The target is a phage integrase SAM-like domain-containing protein from Vibrio: MKIRPQETIREAIDKNVDFRKHTVAPSTLRADKSKAQKLKAYLPNRPVGEFTHSDIHDIVNKLHRRYKNKTINEYLSILRAVFKRAKRDGVIEIDPMEGIDNLSVVNLEPMPFEKSEIKKCTIHL

The starting binder is a nanobody (both chains are numbered sequentially): QVQLQESGGGLVQAGGSLRLSCTASGRTFRITSMGWFRQAPGKEREFVATVILSLGITDYADSVKGRFTISRDNAKNTVYLQMNSLKPEDTAVYYCAARVDTDDDSDEVFEYWGQGTQVTVSS

Predicted structure:
């Protein structure tokens, strides 16, 4: 039985992490699983298609109370992968992550040869 | 180093309104979020509201949601807290806080704090 439209956000996260077992080292996979487990604690366990832009804002706010932006951006990367796959698979038509850039992370001391790479609000480390 | 200066506190009757201001100075380009916390006598400091500057996402404590609004004037490096429908339990010292997120972050979520401004709501 196919229940792809009913797939919950937590199932989708686990599925995406499991896909990485073939492309990353075992220590990286363990870190990915640990990170995924922490993120799930901040998510209502609903079908992927029920998430709205406003729900993503609420998740970011919950994370923002506890984590620094660098860590939040790692969690956002996980969510982006989930919703990007759901859109490709036709489970959703609108990606609730659209327009949500990474949170700002300021270089502790700008490196002279990489100074030009810290432009725009999108942080790419 | 970032310095924060609050203003706008005072005495107000229940049901009234106040607007707090917090102006940031110094290396303000490092600030990623700003927010408000409060501390009533004998209680721990509690979260009130934040704004994430890059995304404009706001967050509120449940106790103030719908009554308080955080906003920002980018040109003045200032955030505001509009407090409506004030209640005696809103009586506290209100602190402005700023968050800096560097690549090698410390454990502190909010690193910079103002000296606070008193809000007193009489019944």
């Amino acid at each position: 039985m196919k229940i792809r439209p009913q797939e919950t956000i937590r199932e989708a996260i686990d599925k995406n992490v499991d896909f990485r077992k073939h492309t990353v080292a075992p220590s990286t996979l363990r870190a990915d699983k640990s990170k995924a487990q922490k993120l799930k604690a901040y998510l209502p366990n609903r079908p992927v298609g029920e998430f709205t832009h406003s729900d993503i804002h609420d998740i970011v706010n919950k994370l923002h109370r506890r984590y620094k932006n660098k860590t939040i951006n790692e969690y956002l990367s996980i969510l982006r992968a989930v919703f990007k796959r759901a859109k490709r698979d036709g489970v959703i038509e609108i990606d609730p992550m659209e327009g949500i850039d990474n949170l700002s992370v300021v270089n502790l001391e700008p490196m002279p040869f990489e100074k030009s790479e810290i432009k725009k609000c999108t942080i790419h480390l | 180093q970032v310095q924060l200066q609050e203003s706008g506190g005072g005495l107000v009757q229940a049901g009234g309104s106040l607007r707090l201001s917090c102006t940031a100075s110094g290396r303000t380009f490092r600030i990623t979020s700003m927010g408000w916390f409060r501390q009533a006598p004998g209680k721990e400091r509690e979260f009130v509201a934040t704004v994430i500057l890059s995304l404009g996402i706001t967050d509120y404590a449940d106790s103030v949601k719908g009554r308080f609004t955080i906003s920002r004037d980018n040109a003045k490096n200032t955030v505001y807290l509009q407090m409506n429908s004030l209640k005696p339990e809103d009586t506290a010292v209100y602190y402005c806080a700023a968050r800096v997120d560097t690549d090698d972050d410390s454990d502190e979520v909010f690193e910079y704090w103002g000296q606070g401004t008193q809000v007193t709501v009489s019944s």

All structures and binding effects described here are computed predictions, not measurements.

Q: In the binder, CDR1's Ser33 hydrogen-bonds to target His64, while in CDR2 Leu55 rests on target Leu103 and Asp59 forms a salt bridge with target Arg65. What do Ser33Tyr, Leu55Phe and Asp59Thr do?

A: The design ranks lower than the start, with no reliable predicted pose. Added bulk or the missing charge could be responsible.

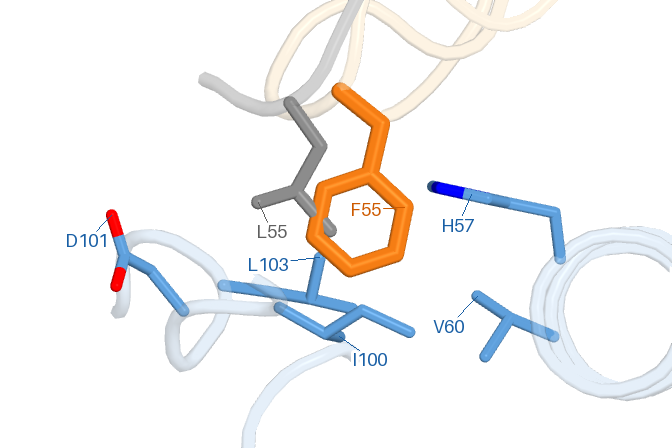
Leu55Phe near target His57, Val60, Ile100, Asp101 and Leu103, with old side chains gray, new ones orange and target residues blue. Dashes in these pictures mark polar contacts in a single prediction; the description keeps to bonds found in a majority of the models.

Q: What about Leu55Asn, again facing target Leu103, with Phe110Leu at a CDR3 position lacking steady target contact?

A: This also ranks lower, and its placement is uncertain. Polar asparagine may suit a leucine neighbor poorly, though neither mutation is tested alone.

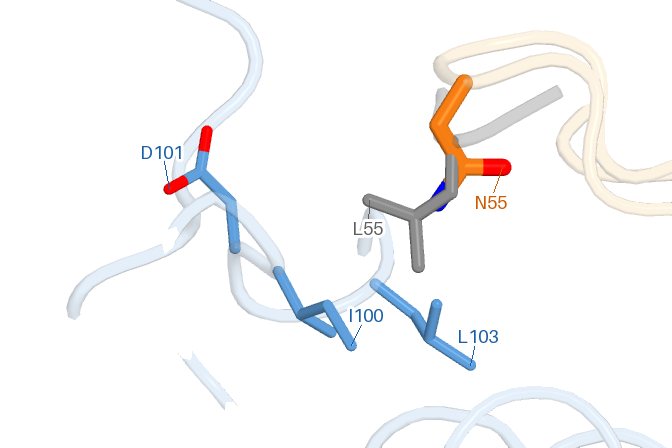
Leu55Asn, overlaid on the earlier pose, near target Ile100, Asp101 and Leu103.

Q: CDR2's Ile52 lies against target His64 and Leu103. In CDR3, Arg99 hydrogen-bonds to target Asn69 and the backbone of His64 and Tyr67, and Val109 meets target Arg66. How do Ile52His, Arg99Gly and Val109Glu fare?

A: They rank lower, without a dependable pose. Glycine cannot supply arginine's hydrogen bonds, which is one plausible cause.

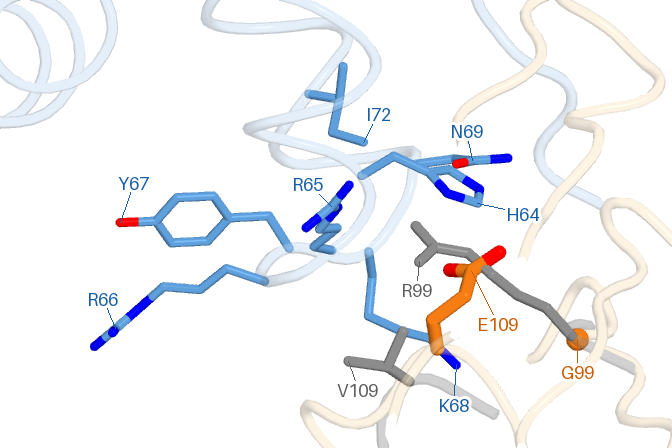
Val109Glu and Arg99Gly, overlaid on the earlier pose, near target residues His64 to Asn69.

Q: The backbone of CDR2's Thr58 hydrogen-bonds to target Asn61, and CDR3's Asp105 grazes target Lys70. What follows from Thr58Ile with Asp105Glu?

A: The pair ranks higher and becomes the running best. Ile58 keeps the backbone bond, Glu105 has no steady contact, and binder Val100 loses its backbone bond to target Lys68. These contacts do not explain the gain.

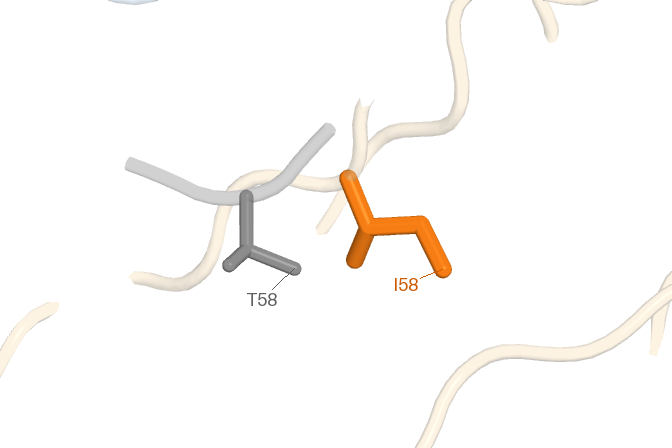
Thr58Ile, with no target residue close enough to draw.

Q: Next come Leu53Ile, at a CDR2 position without steady contact, Leu55Phe, facing target Leu103, and Val109Thr, facing target Arg66. Where does this design land?

A: It ranks far lower than the running best, and no trustworthy pose emerges. Phe55 has now appeared in two lower-ranking designs, but never by itself.

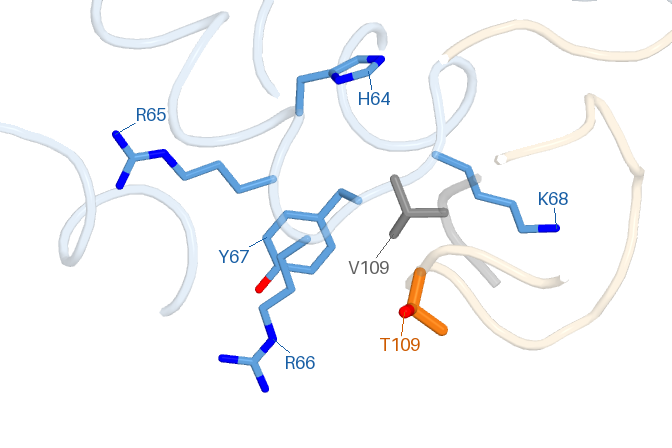
Val109Thr near target residues His64 to Lys68.

Q: Binder Arg99 leans on target His64 and hydrogen-bonds to His64, Tyr67 and Asn69. What does Arg99Gln do alone?

A: It ranks far lower, leaving the pose unresolved. Glutamine is shorter and neutral, and probably cannot bridge the groups that arginine's broad guanidinium tip reaches.

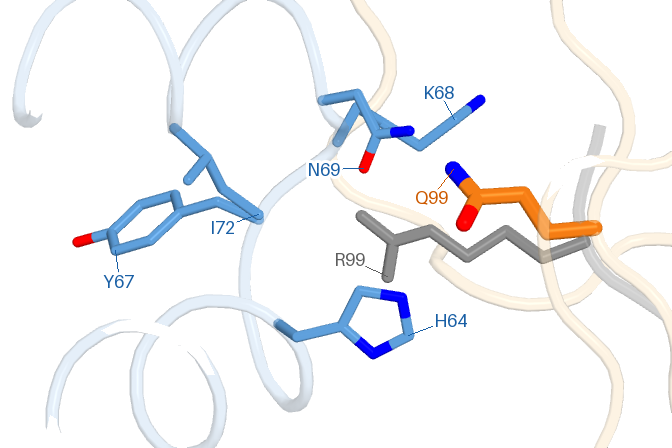
Arg99Gln, overlaid on the earlier pose, near target His64, Tyr67, Lys68, Asn69 and Ile72.

Q: CDR3's Asp101 touches target Lys68, hydrogen-bonds to Asn69 and pairs backbones with Val106. What happens when Asp101Ile joins Leu55Ile, opposite target Leu103?

A: The result ranks far lower and has no reliable placement. Isoleucine's side chain cannot hydrogen-bond to target Asn69, although the altered branching at binder position 55 may also matter.

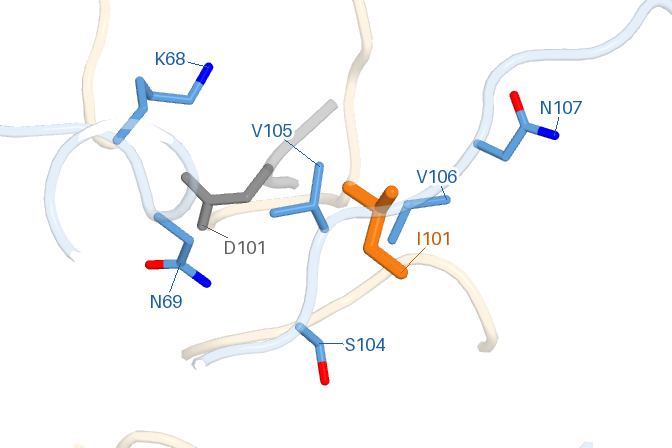
Asp101Ile, overlaid on the earlier pose, near target Lys68, Asn69 and Ser104 to Asn107.

Q: CDR1's Phe29 has no steady contact, Ile52 meets target His64 and Leu103, and Arg99 bonds to target His64, Tyr67 and Asn69. How do Phe29Asp, Ile52Leu and Arg99Gln combine?

A: Together they rank far lower, again with an uncertain pose. Arg99Gln does this alone, so little can be learned about the other two.

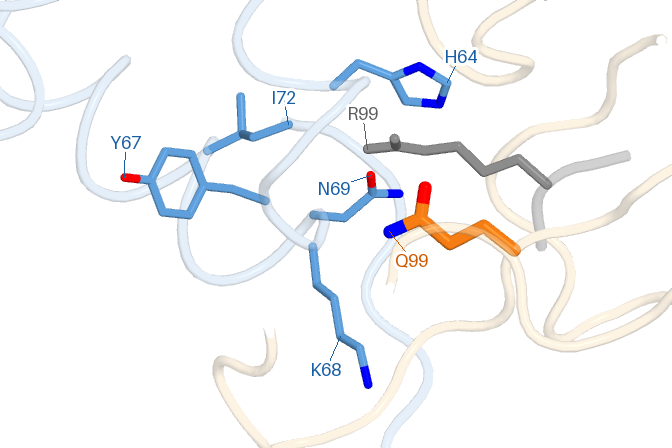
Arg99Gln near target His64, Tyr67, Lys68, Asn69 and Ile72.

Q: In the running best, CDR3's Glu108 brushes target Lys68 and Phe110 sits against target His64. What comes of Glu108Asn with Phe110Ile?

A: This design ranks higher and is the new running best. The pose shifts, with Asn108 still brushing target Lys68 and Ile110 lacking steady contact. Binder Ser54 gains contact with target Leu103 and a hydrogen bond to Ser104's backbone, while binder Arg99 loses its bond to target Asn69. The gain may reflect this overall reseating, and neither mutation can be credited separately.

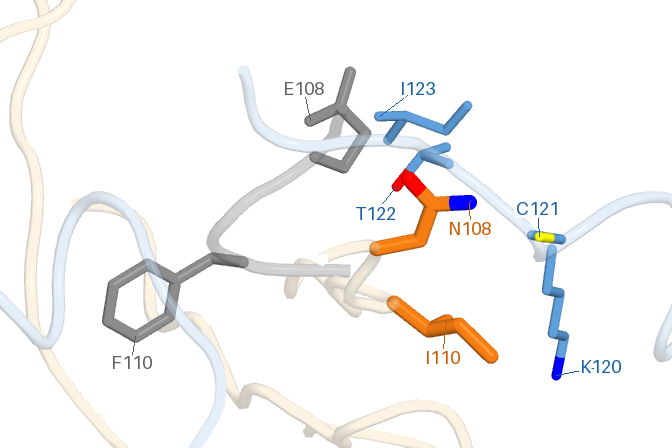
Phe110Ile and Glu108Asn near target Lys120 to Ile123, with the old binder overlaid on the new pose.

Q: Binder Asn108 only skims target Lys68. What is the effect of Asn108Thr?

A: It ranks lower. Thr108 settles against target Arg66 and Tyr67, and the pose moves. Binder Ile58 loses its bond to target Asn61, and Arg99 loses its hold on target His64. Those losses seem to outweigh the new contacts.

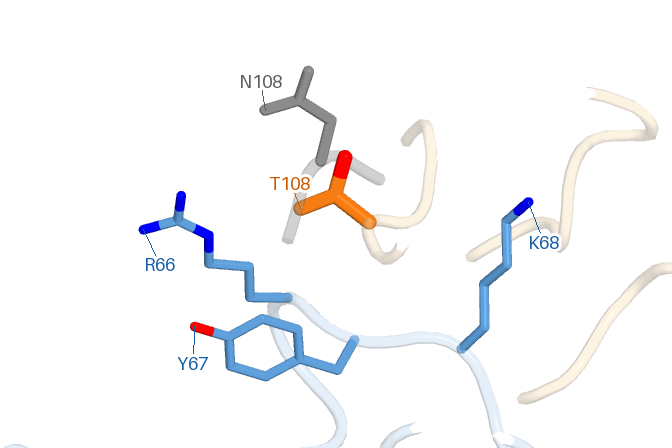
Asn108Thr near target Arg66, Tyr67 and Lys68, with the old binder overlaid on the new pose.

Q: CDR1's Arg30 rests on target Leu108, Arg99 bonds to the backbone of target His64 and Tyr67, and Asn108 skims target Lys68. What do Arg30Ser, Arg99Lys and Asn108Glu bring?

A: The combination ranks far lower. Ser30 just reaches target Leu108, and Lys99 touches target His64 and Arg65 without arginine's hydrogen bonds. Glu108 forms a salt bridge with target Arg66, but the shifted pose loses binder Ile58's bond to target Asn61. Positive charge alone seems insufficient at position 99, though the mutations are not separated here.

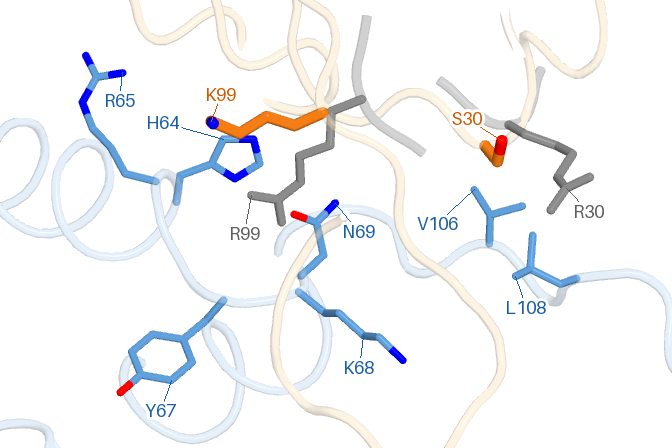
Arg99Lys and Arg30Ser near target His64, Arg65, Tyr67, Lys68, Asn69, Val106 and Leu108.

Q: Binder Arg99 bonds to the backbone of target His64 and Tyr67, and Asp101 to that of target Asn69. How does Arg99Leu with Asp101Trp rank?

A: Far lower, and without a credible pose. Both new side chains are largely hydrophobic, probably a poor match for these polar backbone groups.

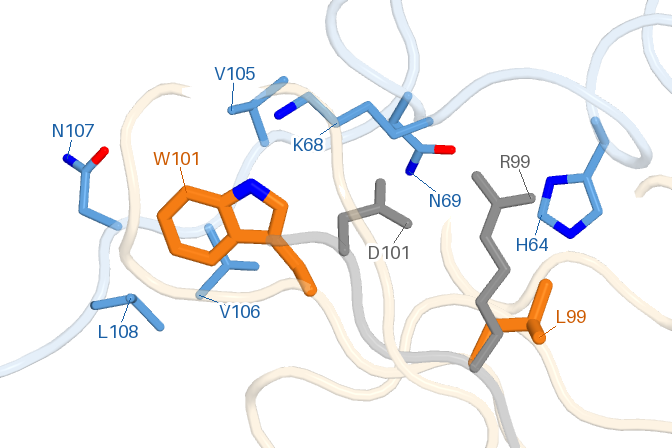
Arg99Leu and Asp101Trp, overlaid on the earlier pose, near target His64, Lys68, Asn69 and Val105 to Leu108.

Q: What does Arg30Ser do by itself, where the binder's arginine lies on target Leu108?

A: It ranks higher and is carried forward as the running best. Ser30 lightly touches target Val106 and Leu108. Removing a long, charged side chain from beside this hydrophobic patch may help. The earlier drop with Arg30Ser therefore probably comes from the accompanying mutations.

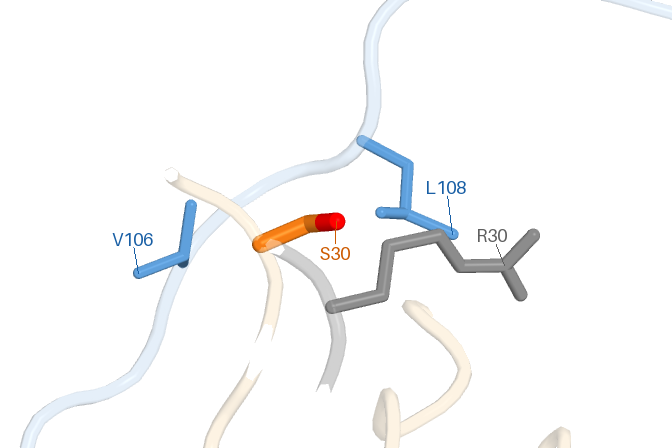
Arg30Ser near target Val106 and Leu108.

Q: Binder Asp59 touches target Asn61 and pairs with Arg65, while binder Asn108 now grazes target Lys68, Lys119 and Lys120. What about Asp59Leu with Asn108Arg?

A: The design ranks far lower, and its pose cannot be trusted. It removes the salt bridge's acid and puts positive charge near target lysines, either of which could weaken predicted binding.

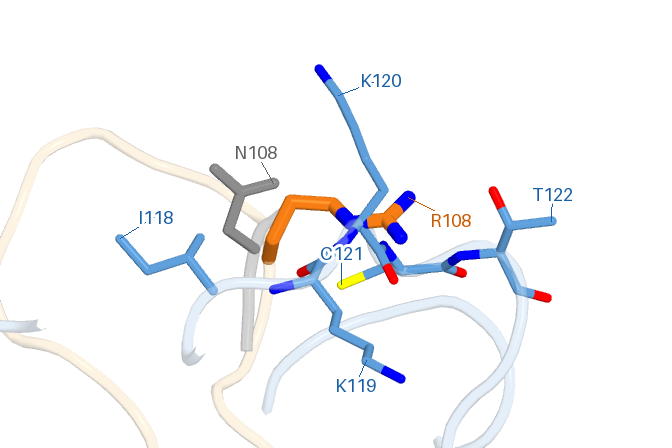
Asn108Arg, overlaid on the earlier pose, near target Ile118 to Thr122.

Q: CDR3's Asp104 holds target Lys68 through a salt bridge and a backbone hydrogen bond, and Asn108 grazes the same lysine. What results from Asp104Asn with Asn108Tyr?

A: This pair ranks far lower. Asn104 keeps only the backbone bond, and Tyr108 lies against target Arg66 and Tyr67. As with Thr108, the pose shifts, separating binder Ile58 from target Asn61 and Arg99 from target His64. Both the shift and the lost salt bridge may contribute.

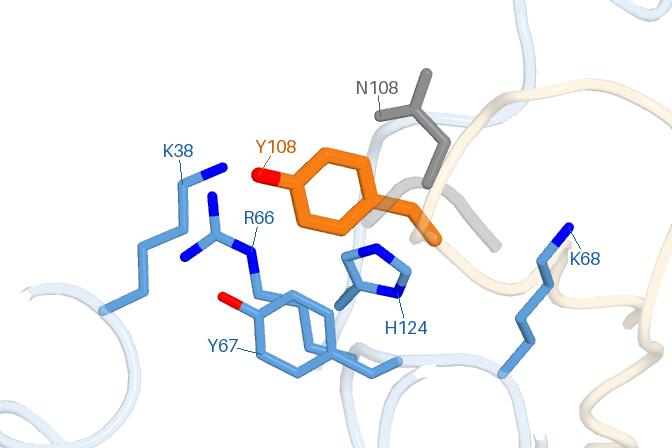
Asn108Tyr near target Lys38, Arg66, Tyr67, Lys68 and His124, with the old binder overlaid on the new pose.

Q: CDR1's Thr32 contacts target Asn69. In CDR3, Thr102 hydrogen-bonds to target Lys68, and Glu111 brushes target Lys119 and Ile123. How do Thr32Ser, Thr102Val and Glu111Asn perform?

A: They rank higher, giving a new running best. Ser32 lightly touches target Asn69 and Ser104, Val102 rests on target Leu108, and Asn111 hydrogen-bonds to target His124's backbone. Binder Asp101 gains a bond to target Asn69, while binder Ser54 loses contacts. Valine's hydrophobic match and the new hydrogen bonds are plausible contributors, but none is isolated.

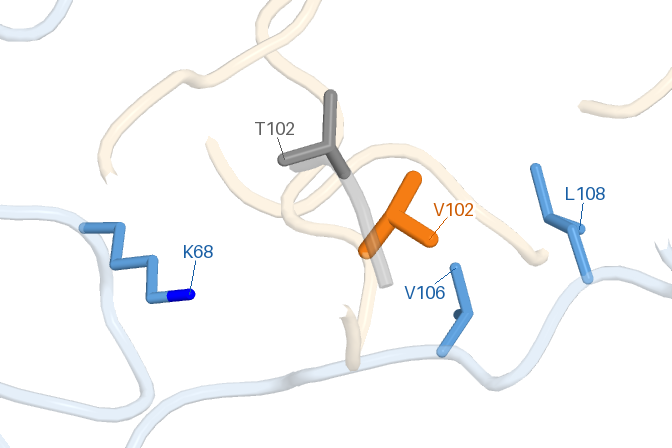
Thr102Val near target Lys68, Val106 and Leu108.

That design is the overall best, ranking far higher than the start with a confidently predicted interface. It carries Arg30Ser, Thr32Ser, Thr58Ile, Thr102Val, Asp105Glu, Glu108Asn, Phe110Ile and Glu111Asn.

Its sequence is: QVQLQESGGGLVQAGGSLRLSCTASGRTFSISSMGWFRQAPGKEREFVATVILSLGIIDYADSVKGRFTISRDNAKNTVYLQMNSLKPEDTAVYYCAARVDVDDESDNVINYWGQGTQVTVSS

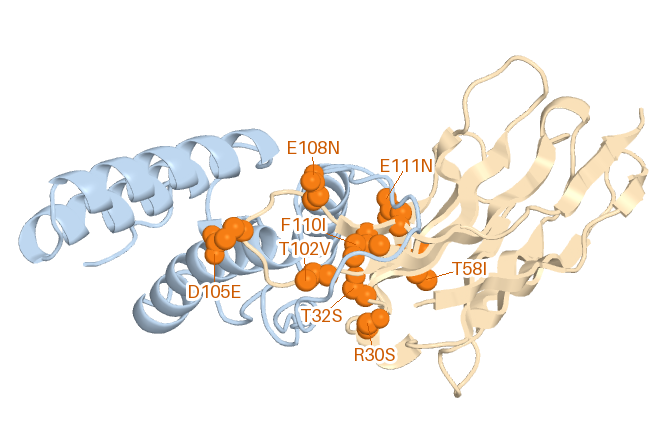
The final complex, with the target pale blue, the binder pale orange and side chains that differ from the start as orange spheres.

For this target, the predictions favor a polar core with hydrophobic contacts around it. The clearest requirement is binder Arg99, bonding to target Asn69 and the backbone of His64 and Tyr67. Every design replacing it ranks lower. Binder aspartates at 59, 103 and 104 pair with target Arg65, Lys70 and Lys68 respectively, while binder Asp101 bonds to target Asn69 and Ser33 to target His64.

Around this core, binder Ile52 meets target His64, Leu55 meets target Leu103, and Val102 meets target Leu108. In the final model, the binder's Phe37, Thr50 and Trp113 gather around target Leu125, and its residues 108 to 111 contact the target's C-terminal stretch. Most of these roles rest on modelled contacts or combined mutations.

Single mutations support serine over arginine at binder position 30, and asparagine over threonine at 108. The predictions favor keeping Leu55 and the aspartates at 59, 101 and 104, and avoiding new contacts with target Arg66 that come at the cost of the hydrogen bonds to target Asn61 and His64.